# Reshaping an antibody against an archaeal Toprim domain-containing protein

The target was a Toprim domain-containing protein from Archaea: MGHSNRSFPSNDRELLEAIDGWIEDVNMLDEGTVILVEGMKDTTALRTLGVVHPIVEVNKGRNMFDLVSDLRSEGCVNLVILTDWDRTGGIIASRIRKACSRLGVDYDLDRRRELSFLVGKWISCVESLPVFISHLDR

The starting antibody Fv, numbered sequentially along each chain, was: VH: EVKLLESGPGLVQPSQTLSLTCTVSGFSLTKYSVSWVRQPPGKGLEWIAAITHRGYTYYNSALKSRLSINRDTSKSQVFLKMNSLQTEDTAIYFCTRLPSDPQKAYWGPGTMVTVSS VL: DIQMTQSPPSLSASLGDKVTITCQASQDIDEDLAWYQQKPGKAPRQLIRYADDLLLGTPSRFSGSGSGRDFSFSISNVASEDIASYYCLQSNYLYTFGAGTKLEIK

All structures and binding outcomes here were predicted from models of the interface, not measured.

## CDR-H2 and the light-chain loops

The first round combined VH T57R with VL D53I+L94A. VH Thr57 had rested against target Asn5 and hydrogen-bonded to the backbone of Arg6. VL Asp53 had hydrogen-bonded to target Ser101 and Tyr107, while VL Leu94 only grazed target Phe117.

Together, the swaps were predicted to diminish binding sharply, and the starting design remained the baseline. The variant could not be placed reliably on the target, so its contacts were unknown and no single swap could be blamed.

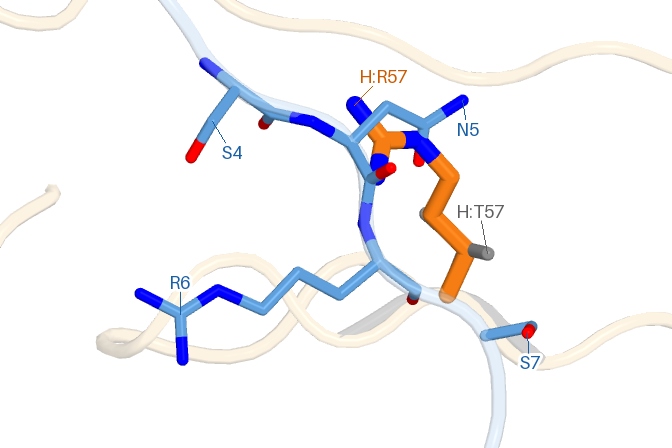
VH T57R is overlaid on the earlier pose near target Asn5 and Arg6, with the old side chain in gray, the new one in orange and target residues in blue. Only one of the repeated predictions is pictured each time, with dashes for its possible hydrogen bonds; the text follows the consensus of the predictions, so the two can differ.

Round two tried VL E31L. The glutamate had made a hydrogen bond to target Ser94 and a salt bridge with Arg97.

This variant was expected to be a far weaker binder and was dropped. Again no trustworthy pose emerged, but leucine's side chain can make neither interaction, which suggested that this polar site needed its acidic partner.

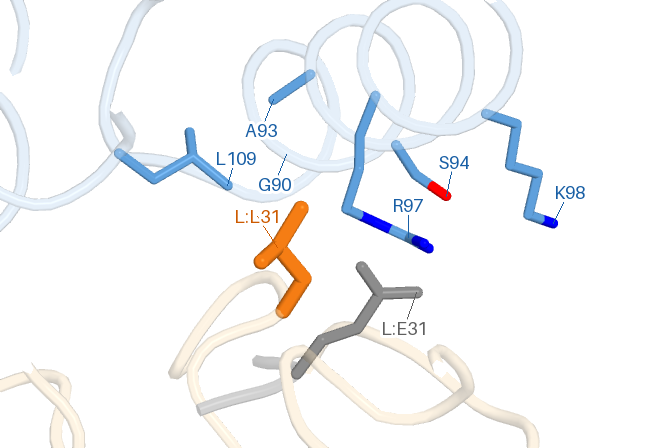
VL E31L is shown with target Ser94, Arg97 and Lys98.

Next came VH R54Y+Y58F. VH Arg54 had formed salt bridges with target Glu24 and Asp25 and hydrogen-bonded to the Gly21 backbone. VH Tyr58 had leaned on target Phe8 and Phe117.

The pair was predicted to be strongly deleterious and was not kept. VH Phe58 retained the same aromatic neighbors. VH Tyr54 lay against target Gly21, Trp22 and Asp25 and still made hydrogen bonds, but the salt bridges were gone, and VH Thr57 lost part of its hold on target Asn5 and Arg6. Removing a positive charge from an acidic patch was the likeliest cause, although that swap was not tested alone.

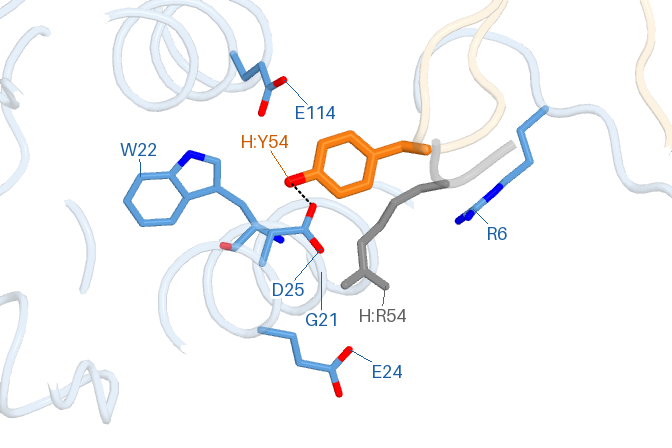
VH R54Y appears beside target Gly21, Trp22, Glu24 and Asp25.

## The heavy-chain loops CDR-H3 and CDR-H2

Round four introduced VH D101S+P102R in CDR-H3, where neither original residue had a lasting contact with the target.

The change was predicted to boost binding, and it became the baseline. In a shifted pose, VH Ser101 nestled against target Tyr107 and Leu109, hydrogen-bonding to the Leu109 backbone and, through its own backbone, to Asp110. VH Arg102 formed a salt bridge with target Asp108. Removing an acid and adding a base probably suited this aspartate-bearing stretch, though the two contributions could not be separated.

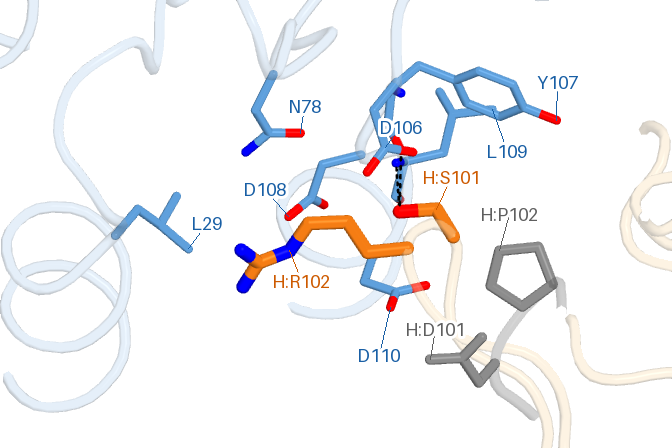
VH D101S+P102R is shown near target Tyr107, Asp108, Leu109 and Asp110, with the old binder overlaid on the new pose.

Back in CDR-H2, VH Y58L replaced a tyrosine that now touched target Asn5 and Phe117.

The swap was predicted to be neutral, so the baseline kept its tyrosine. Leucine merely brushed target Phe8, which suggested that the ring's packing added little in this pose.

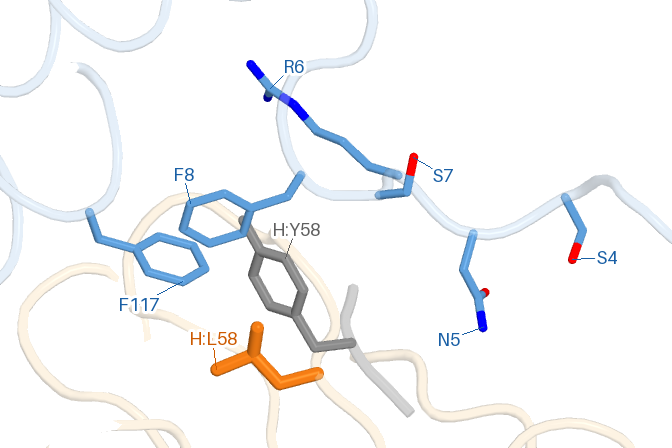
VH Y58L is drawn with target Asn5, Phe8 and Phe117.

Round six paired VH S101D with VL N92D. VH Ser101 had been engaging target Tyr107, Leu109 and Asp110, while VL Asn92, in CDR-L3, only just reached target Arg113.

The result was expected to be a weaker binder and was set aside. The restored VH Asp101 made no persistent contact, and VL Asp92 remained on the fringe of target Arg113. Losing the serine's interactions, perhaps with repulsion from target Asp108 and Asp110, was a plausible explanation, but the VL swap may also have contributed.

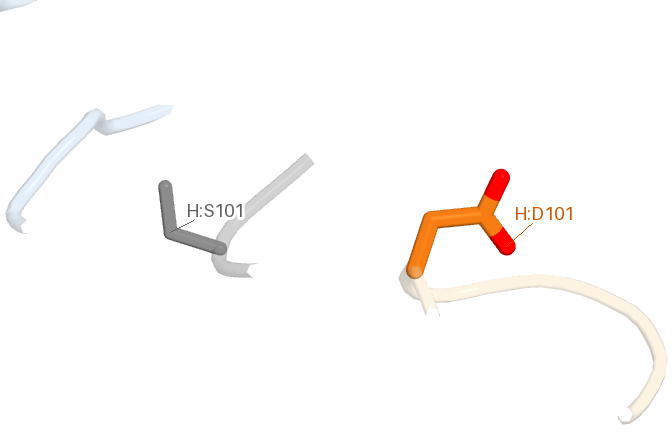
VH S101D is shown with the old binder overlaid on the new pose.

One position earlier in CDR-H3, VH S100T altered a serine that hydrogen-bonded to target Asp110.

Predicted binding was essentially unchanged, and the baseline stood. Threonine made only glancing contact with that aspartate, so the hydrogen bond appeared dispensable.

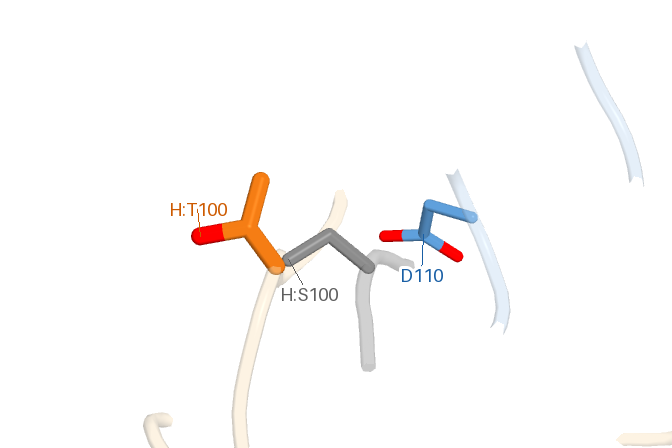
VH S100T sits beside target Asp110.

Round eight tested VH S101P, replacing the serine that packed against target Tyr107 and Leu109 and hydrogen-bonded to Leu109 and Asp110.

Proline was predicted to diminish binding greatly, and serine stayed. The new residue scarcely touched target Asp110, and VH Tyr56 lost its packing against target Ala18. Proline lacks both a hydroxyl and a backbone NH, and it restricts loop shape, so it probably could not reproduce the serine's close fit.

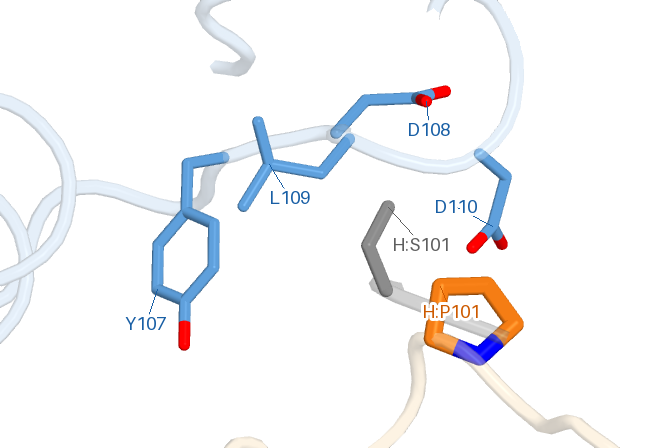
VH S101P is shown alongside target Tyr107, Asp108, Leu109 and Asp110.

## The light chain and the target's basic helices

The next swap was VL N92F, at the CDR-L3 asparagine that lay at the edge of target Arg113.

It was predicted to be beneficial and joined the baseline. VL Phe92 packed against target Arg113. An aromatic ring can lie along an arginine's long side chain or flat guanidinium group, and this probably supplied contact that the shorter asparagine and aspartate had not.

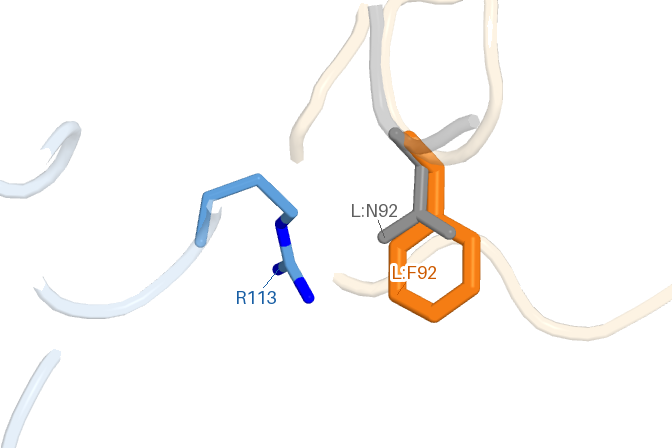
VL N92F is drawn next to target Arg113.

Round ten made VL E31D, shortening a glutamate that by then hydrogen-bonded to target Ser94 and formed salt bridges with Arg97 and Lys98.

The variant was expected to be a much weaker binder and was discarded. Aspartate kept the links to target Ser94 and Arg97 but not Lys98. Target Arg113 also lost its salt bridges to VL Asp30 and Asp32 and its packing with VL Phe92, while gaining a hydrogen bond to the VL Ser91 backbone. Charge alone seemed insufficient: glutamate's extra reach may have let the neighboring residues sit where they could engage the target.

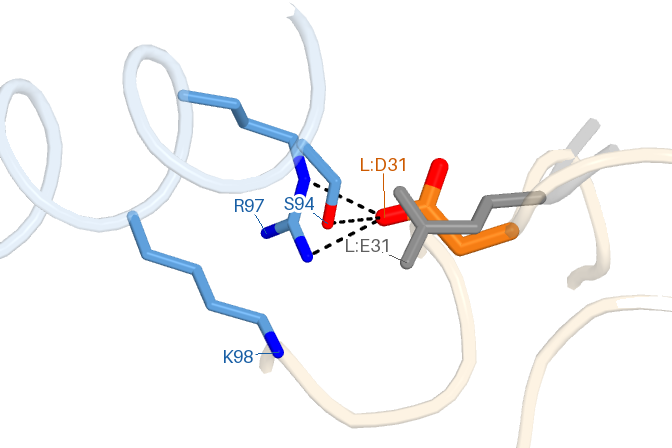
VL E31D appears with target Ser94, Arg97 and Lys98.

Round eleven combined VH Y56R with VL D30E+D32T. VH Tyr56 had rested on target Arg6, Pro9 and Ala18, and both CDR-L1 aspartates had paired with target Arg113.

The combination was predicted to be neutral and was not carried forward. As the pose moved, VL Glu30 formed a salt bridge with target Arg112, VL Thr32 had no stable partner, and VH Arg56 skimmed target Glu14 and Ala18. Hydrogen bonds from VH Thr57 to target Arg6 and from VL Asp53 to target Ser101 disappeared. The contacts did not explain why these losses cost so little.

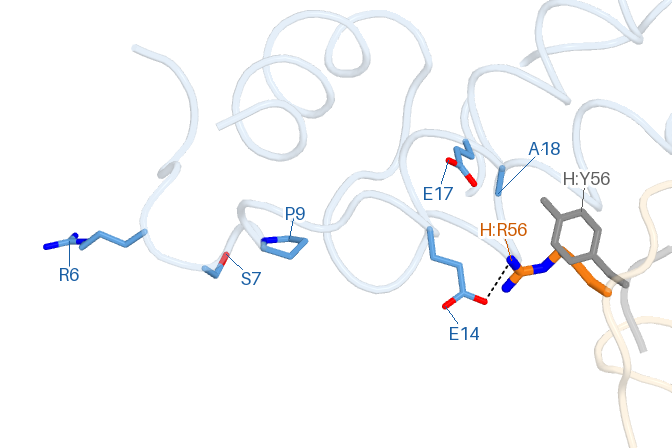
VH Y56R is shown near target Arg6, Pro9, Glu14 and Ala18.

Then came VL D30Q+D32Y+D53Q. VL Asp30 and Asp32 had made salt bridges with target Arg113, and VL Asp53, in CDR-L2, had hydrogen-bonded to target Ser101 and Tyr107.

These swaps were predicted to boost binding, and all three entered the baseline. VL Gln30 hydrogen-bonded to target Arg112, while VL Gln53 kept the aspartate's partners. VL Tyr32 packed against target Leu109 and Arg113 and hydrogen-bonded to Arg112 and the Leu109 backbone.

The pose shifted too. VH Tyr56 and Thr57 traded contacts with target Arg6 for contacts with Phe8, VH Tyr59 met target Asn5, and VL Glu31 lost its salt bridge to target Lys98. The new tyrosine's mix of packing and hydrogen bonding may have outweighed the lost charge pairs, but no variant isolated it.

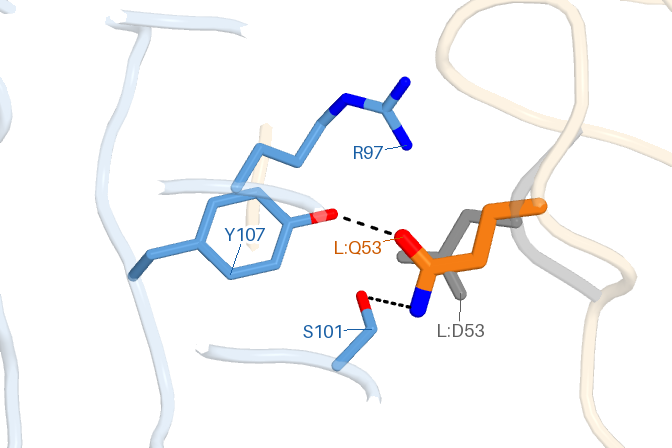
VL D53Q is drawn with target Arg97, Ser101 and Tyr107.

## CDR-H2, CDR-H3 and CDR-L2

Round thirteen tried VH Y56N+R102Y. In the baseline, VH Tyr56 lay against target Phe8 and Ala18, and VH Arg102 against target Asn78.

The pair was predicted to be highly deleterious and was rejected. VH Asn56 only grazed target Ala18 and Leu118, and VH Tyr102 found no lasting partner. VH Thr57 and Tyr58 lost contacts with target Phe8, as did VH Tyr59 with target Asn5. New contacts from VL Gln30 to target Asp86 and Gly90, and from VL Tyr95 to target Phe117, apparently did not compensate. A loosened CDR-H2 and the missing positive charge in CDR-H3 could both have mattered.

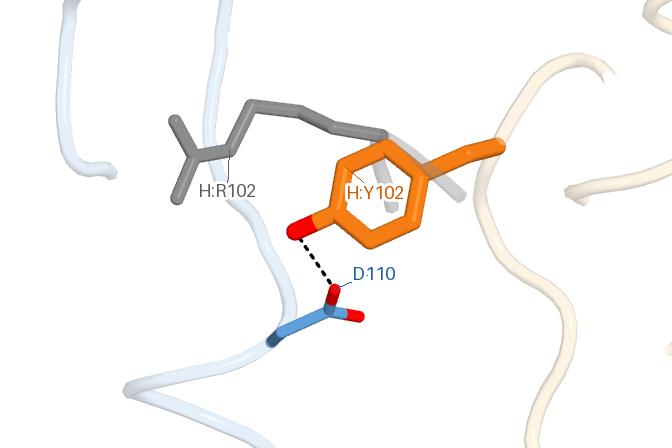
VH R102Y is shown near target Asp110, with the old binder overlaid on the new pose.

In CDR-L2, VL D52S replaced an aspartate that formed salt bridges with target Arg97 and Lys98.

This swap was predicted to diminish binding steeply, leaving the baseline in place. Serine hardly reached target Arg97. A small neutral side chain probably could not stand in for a carboxylate facing adjacent positive charges.

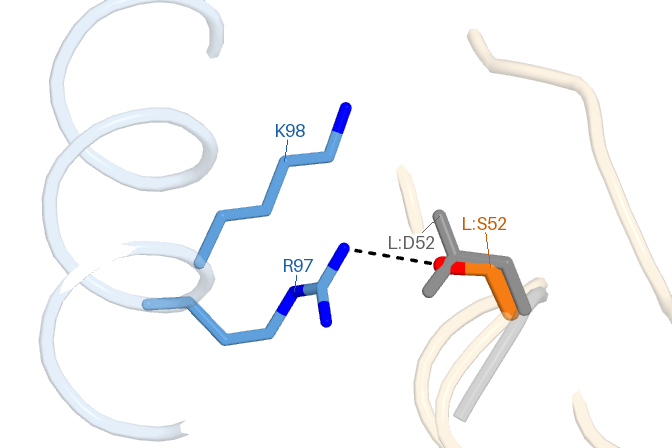
VL D52S appears beside target Arg97 and Lys98.

Round fifteen made VH Y56S alone, changing the tyrosine that rested on target Phe8 and Ala18.

The variant was expected to be a weaker binder and was not adopted. VH Ser56 had no consistent contact, and VH Thr57, Tyr58 and Tyr59 lost the same interactions as in round thirteen, although VH Ser101 regained packing against target Tyr107 and Leu109. The ring seemed to brace CDR-H2 in this pose. That role may have depended on context, since arginine had been tolerated here in an earlier design alongside other swaps.

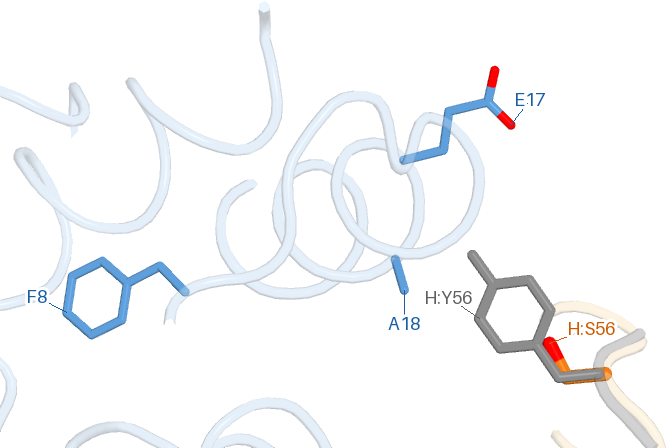
VH Y56S is drawn with target Phe8, Glu17 and Ala18.

## The whole interface

The best design came from round twelve, carrying VH D101S+P102R and VL D30Q+D32Y+D53Q+N92F. It was expected to be a far stronger binder than the start, and its interface was modeled with confidence.

Its sequence was: VH: EVKLLESGPGLVQPSQTLSLTCTVSGFSLTKYSVSWVRQPPGKGLEWIAAITHRGYTYYNSALKSRLSINRDTSKSQVFLKMNSLQTEDTAIYFCTRLPSSRQKAYWGPGTMVTVSS VL: DIQMTQSPPSLSASLGDKVTITCQASQDIQEYLAWYQQKPGKAPRQLIRYADQLLLGTPSRFSGSGSGRDFSFSISNVASEDIASYYCLQSFYLYTFGAGTKLEIK

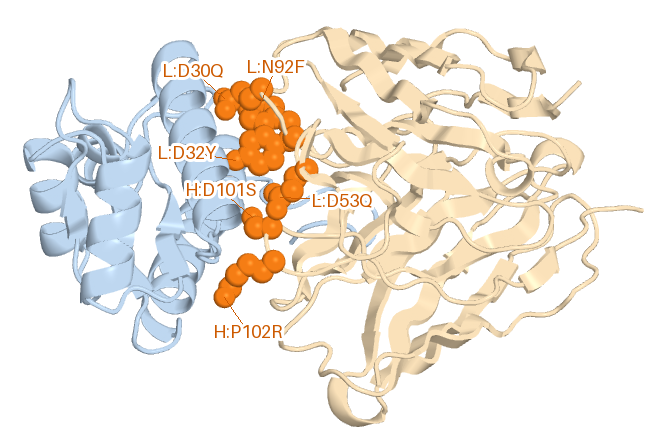
The final complex is shown with the target in pale blue, the binder in pale orange and side chains that differ from the start as orange spheres.

The predictions favored matching charges at two sites: VL Glu31 and Asp52 facing the target helix that bears Arg97 and Lys98, and probably VH Arg54 facing target Glu24 and Asp25. Near target Asp108 to Asp110, they favored a small hydrogen-bonding serine at VH 101, accompanied by arginine at VH 102.

Around target Leu109, Arg112 and Arg113, they preferred tyrosine at VL 32 and glutamine at VL 30, as a set with VL Gln53 beside target Ser101 and Tyr107. Phenylalanine at VL 92 helped when introduced, though it was not among the final design's main contacts. Tyrosine was favored at VH 56, against target Phe8 and Ala18, while VH 58 and VH 100 tolerated leucine and threonine, respectively.

The swaps to avoid, by these predictions, were shortening or neutralizing VL Glu31, removing the charge at VL 52, putting proline or probably aspartate at VH 101, and replacing VH Tyr56 with a small polar residue.